The target is a bacterial cupin domain protein: MKNLYTPPRPEPIDEFIEVLAGSGRTRVERIISRGQASPEGFWYDQDEHEFVAVLQGAARLRLQAPDEEVVLGPGDHLTIHAHRRHRVEWTSPDEPTIWLAVFYADASD

The starting design is an 83-residue helical minibinder: GRKMSLEEKLKEFKLPEKNYYGALIRILLSFYFRYESEEGLDEKFRKELDKFKNISEKDKDELVEVFKEEFKEHLEEEKKKNQ

The site spans strands carrying target Ile17, Val19, Arg27 and Glu50, and loops that present target Pro39, Phe42, Tyr44 and several acidic side chains. The binder lays its second helix across this surface, supported by its first helix and by the end of its third helix with the following loop. All structures and outcomes here are computed predictions, and none was measured. Mutations are always in the binder, and target residues are identified as such.

Trial 1 is Lys51Ile + Phe52Arg, where the third helix runs into the loop. Both original residues rest on target Phe42, and Phe52 also meets target Pro39. The variant ranks far below the starting design and has no reliable docked position. Putting a charge against this nonpolar patch is a plausible cause, though the two mutations cannot be separated.

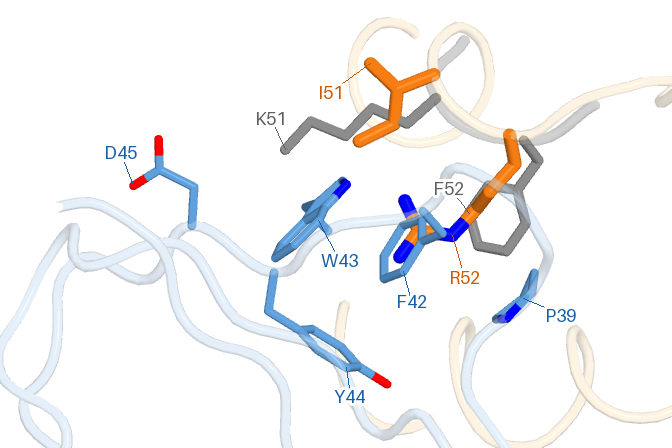
Lys51Ile + Phe52Arg laid onto the earlier pose near target Pro39 and Phe42, with old side chains gray, new ones orange and target residues blue. Only one of the repeated predictions is pictured each time, with dashes for its possible hydrogen bonds; the discussion ignores those that don't recur across predictions.

Trial 2, Asn54Val, changes a loop residue that makes no consistent contact with the target. Predicted binding is essentially unchanged, and the starting design stays. Valine is just as detached, and small shifts elsewhere, such as Arg26 reaching target Phe103, bring no net benefit.

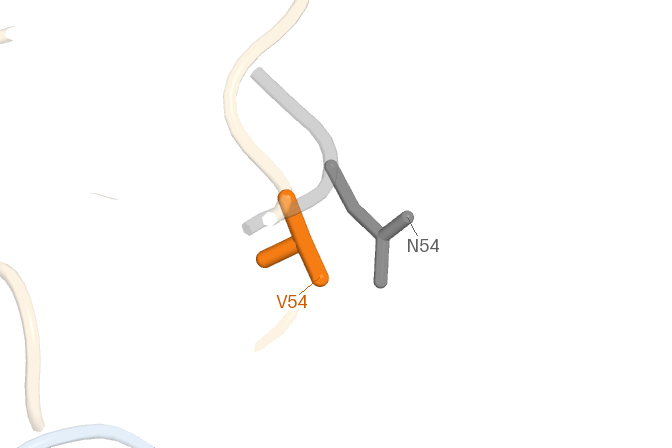
Asn54Val, with no target residue near enough to draw.

Trial 3 combines Ala23Leu + Phe33Glu + Phe52Leu. Ala23, in the second helix, shares target Pro39 and Phe42 with Phe52, while Phe33, farther along that helix, lies against target Gly22, Thr26 and Arg27. Predicted binding is greatly reduced, and no convincing complex forms. Two separate contact patches are altered at once, so no single mutation can be blamed.

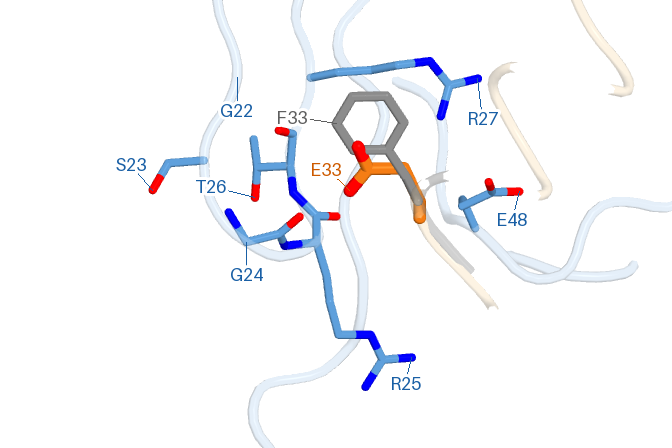
Phe33Glu beside target Gly22 through Arg27 and Glu48.

In trial 4, Glu7Lys reverses the charge of a first-helix residue with no regular partner on the target. The ranking hardly moves, and the mutation is not kept. Lys7 does form a salt bridge with target Asp14, but exposed ion pairs often gain little because water already solvates both charges well.

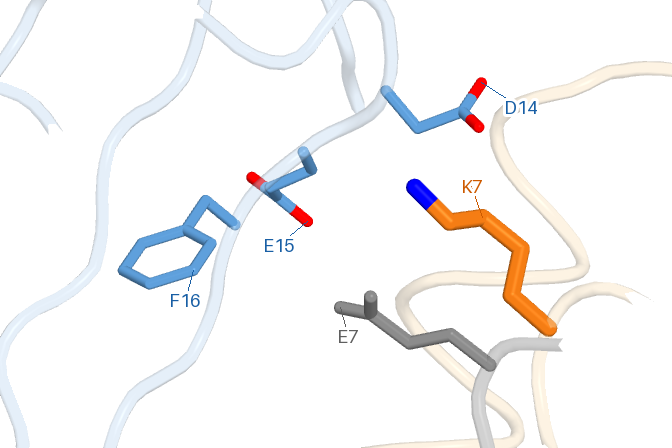
Glu7Lys near target Asp14, Glu15 and Phe16.

Trial 5, Lys11Tyr + Phe33Arg, replaces a first-helix lysine that pairs with target Asp14 and the ring lying on target Gly22, Thr26 and Arg27. It ranks lower, and the binder's placement becomes uncertain. The lost salt bridge could contribute, as could a new positive charge beside target Arg27.

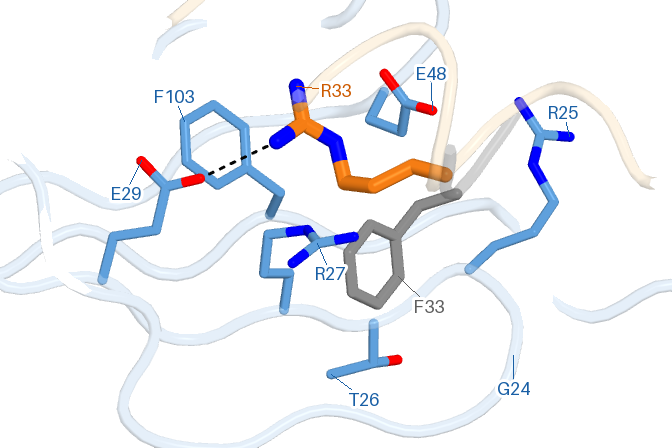
Phe33Arg near target Arg25, Thr26, Arg27 and Glu48.

Trial 6 is Glu7Lys + Phe33Tyr, changing the unengaged glutamate and that same ring beside target Arg27. Predicted binding improves, and this becomes the best design so far. Lys7 touches target Asp14, and Tyr33 lies on target Gly22 and Arg27. Since Glu7Lys alone was neutral, the tyrosine probably matters, by itself or together with the lysine. It keeps a flat ring against the target arginine while adding a hydroxyl suited to polar surroundings.

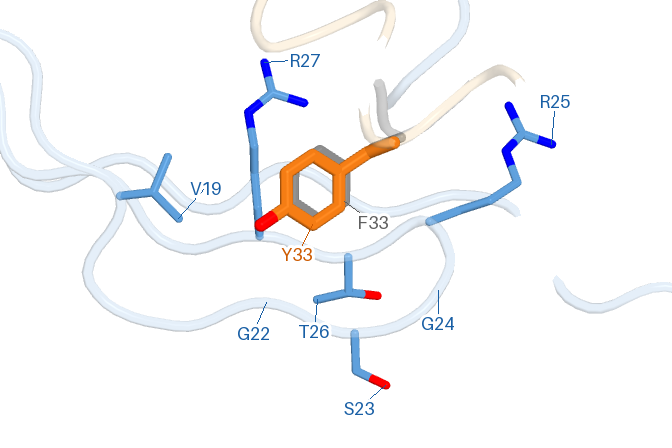
Phe33Tyr with target Val19, Gly22 and Arg27.

Trial 7 makes Tyr21Leu at a second-helix position that only grazes target Asp14. The result is level with the best design so far, so Tyr21 remains. Leucine makes fuller contact with that aspartate, but a hydrocarbon presumably has little to gain beside a carboxylate.

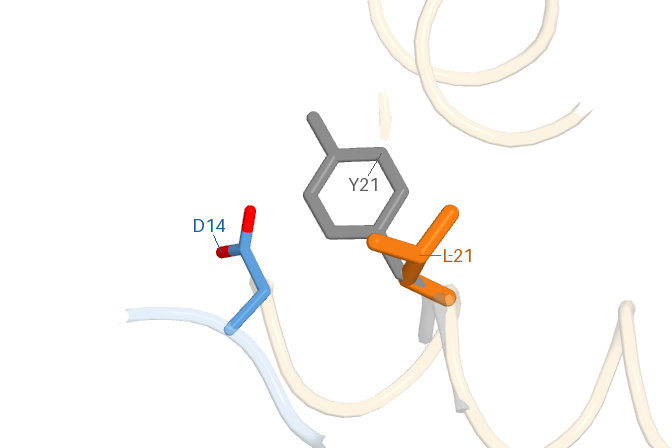
Tyr21Leu next to target Asp14.

Trial 8 is Leu29Met + Phe52Ala. Leu29, in the second helix, sits on target Val19, and Phe52 covers target Pro39 and Phe42. The ranking falls sharply, with no dependable binding arrangement. Alanine would leave the nonpolar patch largely uncovered, although the more flexible methionine may also carry a cost.

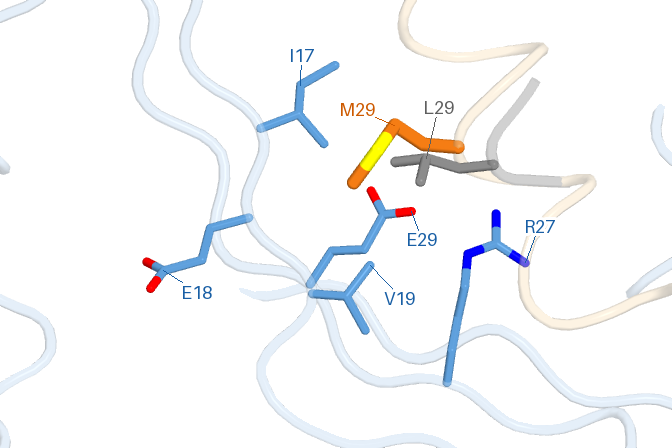
Leu29Met among target Ile17, Val19, Arg27 and Glu29.

In trial 9, Ala23Tyr puts a large ring where a methyl group meets target Pro39 and Phe42. Predicted binding is reduced. Tyr23 keeps those neighbors, reaches target Ala37 and Tyr44, and hydrogen bonds to target Ser38. However, Phe52 loses target Pro39, and Lys11 loses its salt bridge to target Asp14. The ring seems to make its own contacts at the expense of the surrounding fit.

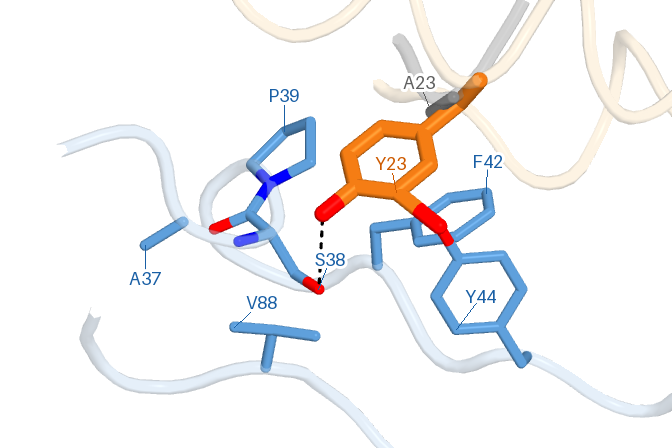
Ala23Tyr with target Ala37, Ser38, Pro39, Phe42 and Tyr44.

Trial 10 combines Lys7Arg + Glu17Tyr + Ala23Tyr. Lys7 touches target Asp14, Glu17 brushes target Pro39 and Glu40 from early in the second helix, and Ala23 faces target Pro39 and Phe42. This variant ranks much lower and cannot be placed with confidence. Tyr23 was already unfavorable alone, and the other mutations may add to the damage.

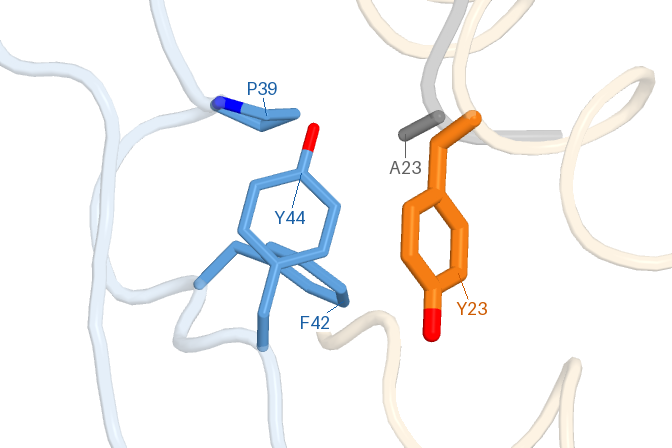
Ala23Tyr beside target Pro39, Phe42 and Tyr44.

Trial 11, Asn19Met + Tyr33Thr, alters opposite ends of the second helix. Asn19 contacts target Gln36, Ala37 and Pro39, hydrogen bonding to the alanine's backbone, while Tyr33 rests on target Gly22 and Arg27. Predicted binding drops steeply, and no settled complex emerges. Methionine cannot reproduce that hydrogen bond and threonine lacks the ring's reach, so both ends may loosen.

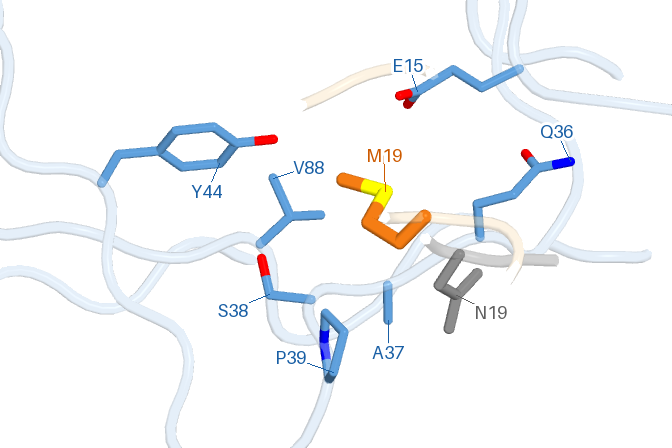
Asn19Met near target Gln36, Ala37, Ser38 and Pro39.

Trial 12 is Phe52Leu alone, at the loop position over target Pro39 and Phe42. It ranks below the best design so far. Leucine still touches both, which suggests that being nonpolar is not enough here. A broad aromatic face probably fits the proline and phenyl rings better.

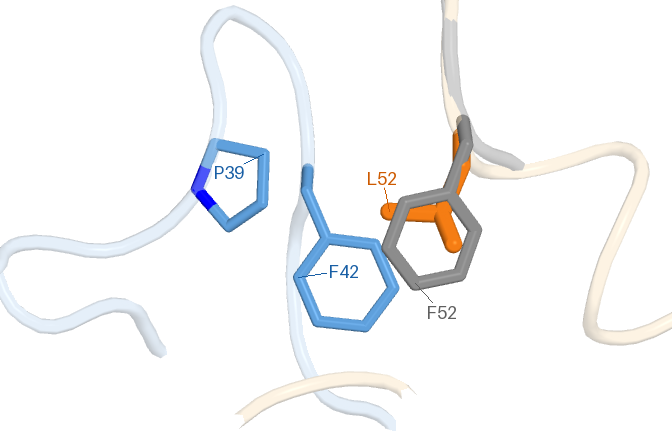
Phe52Leu against target Pro39 and Phe42.

Trial 13, Asn19Ser, shortens the residue that hydrogen bonds to target Ala37 and touches target Gln36 and Pro39. Predicted binding is about the same, and Asn19 stays. Serine retains only the contact with target Pro39, so the hydrogen bond appears dispensable, and its loss alone is unlikely to explain trial 11.

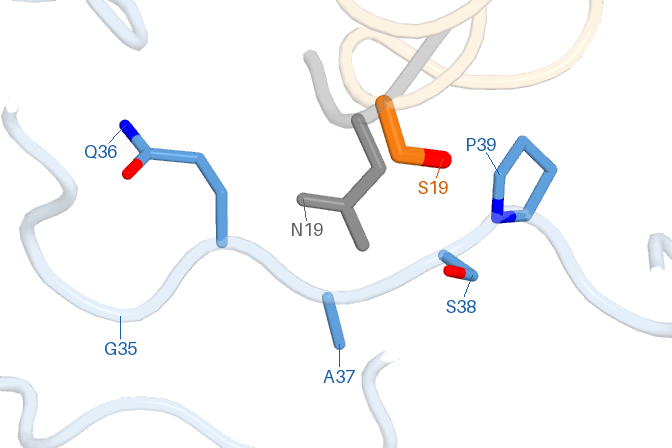
Asn19Ser alongside target Gly35 through Pro39.

Trial 14 makes Ala23Pro, again at the methyl group facing target Pro39 and Phe42. Predicted binding improves greatly, making this the best design so far. Pro23 keeps the same partners, while Tyr21 gains contact with target Asp14, Arg26 with target Glu29, and Leu29 with target Ile17. Proline usually disturbs a helix, but here its compact ring may fill the space without tyrosine's bulk, or its constrained backbone may seat the helix more favorably.

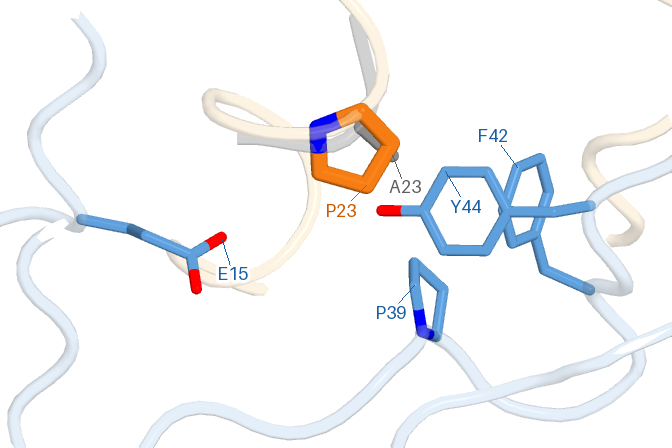
Ala23Pro with target Pro39, Phe42 and Tyr44.

Trial 15 is Ser30Tyr + Tyr33Gln. Ser30, in the second helix, lightly touches target Arg27 and Glu48, and Tyr33 now lies over target Val19, Gly22 and Arg27. The pair ranks lower. Tyr30 hydrogen bonds to target Asp47, and Gln33 to target Arg27 and the backbone of target Gly24 through Thr26. These exposed bonds may not repay the lost ring packing at position 33, though bulk at position 30 could also be responsible.

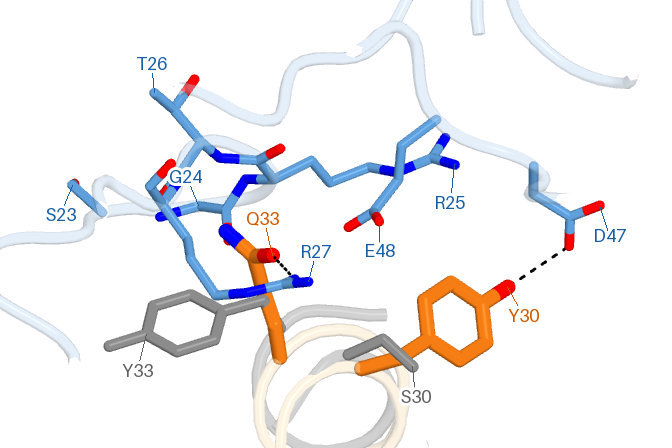
Ser30Tyr + Tyr33Gln with target Gly24 through Arg27, Asp47 and Glu48.

Trial 16 makes Tyr20Lys + Ser30Arg + Arg34Lys along the second helix. Tyr20 leans on target Pro39, Ser30 skims target Arg27 and Glu48, and Arg34 forms salt bridges with target Asp47 and Glu48. Predicted binding is much reduced, leaving the docking unresolved. Removing a ring from the target proline or crowding positive charge near target Arg27 could be responsible, but neither is tested alone.

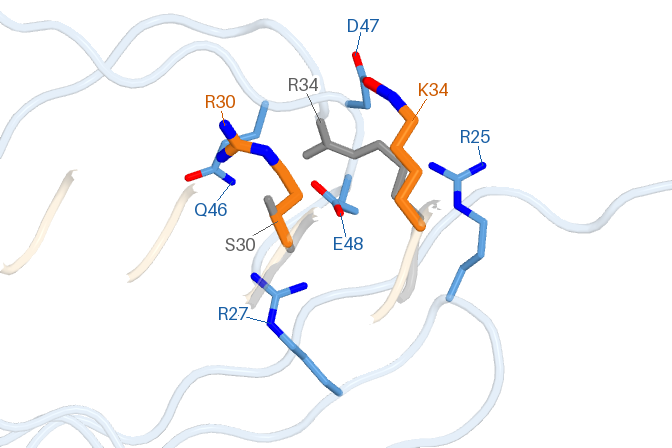
Ser30Arg + Arg34Lys near target Arg25, Arg27, Asp47 and Glu48.

Trial 17 is Glu17Pro + Ile25Lys + Phe67Leu. The first two sit in the second helix and the third in the fourth, and none holds a steady target contact in the best design so far. The variant ranks higher and is kept. Pro17 grazes target Asp14, Lys25 lies against target Ile17, and Leu67 stays out of the interface. Arg26 gains packing on target Tyr44, a hydrogen bond to target Gln46 and a salt bridge to target Glu50, while Lys11 and Tyr21 release target Asp14. Better seating of Arg26 may explain the gain, but no one mutation can be credited.

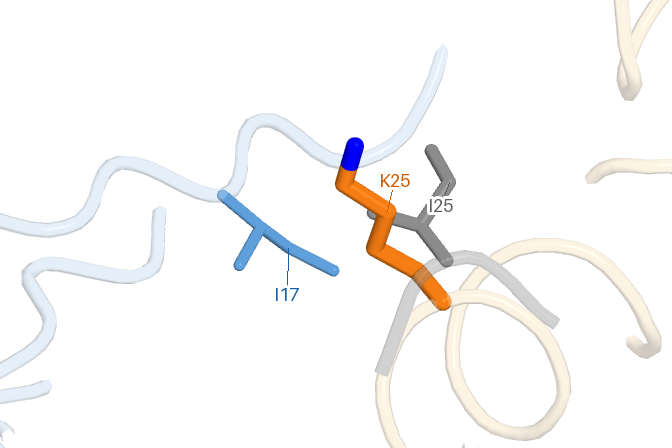
Ile25Lys beside target Ile17.

The best design overall comes from trial 17, carrying Glu7Lys + Glu17Pro + Ala23Pro + Ile25Lys + Phe33Tyr + Phe67Leu. It ranks far above the start, and its interface is predicted with confidence.

Its sequence is: GRKMSLKEKLKEFKLPPKNYYGPLKRILLSFYYRYESEEGLDEKFRKELDKFKNISEKDKDELVEVLKEEFKEHLEEEKKKNQ

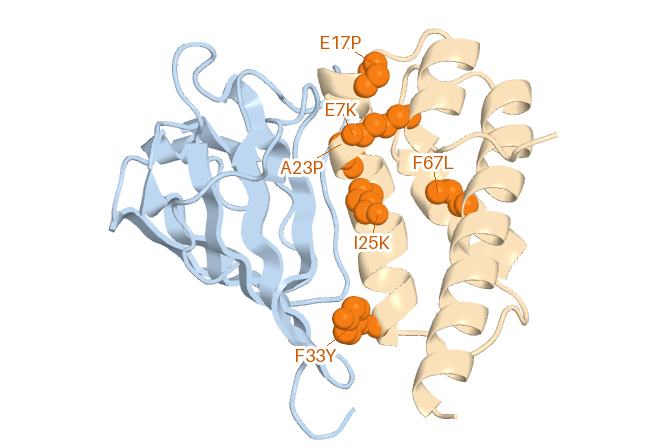
The whole final complex, with the target pale blue, the binder pale orange and side chains that differ from the start as orange spheres.

The predictions favor a binder that closely covers target Pro39, Phe42 and Tyr44. That means a compact residue at position 23, with proline the best tried, and an aromatic ring at position 52, flanked by Tyr20 and Lys51. Across the site, they favor an aromatic residue at position 33, preferably tyrosine, lying with Leu29 over target Val19 and Arg27. Between these patches, Arg26 reaches target Gln46 and Glu50, although it was never itself mutated. Positions 7, 19, 21 and 54 each tolerate the single substitution tried.

The predictions argue against a bulky side chain at position 23 and against shrinking Phe52. Nonaromatic residues at position 33 also look unfavorable, though they were only tried alongside other mutations. Extra hydrogen bonds or exposed salt bridges are not enough by themselves to improve predicted binding, so they are best added only where the ring packing is preserved.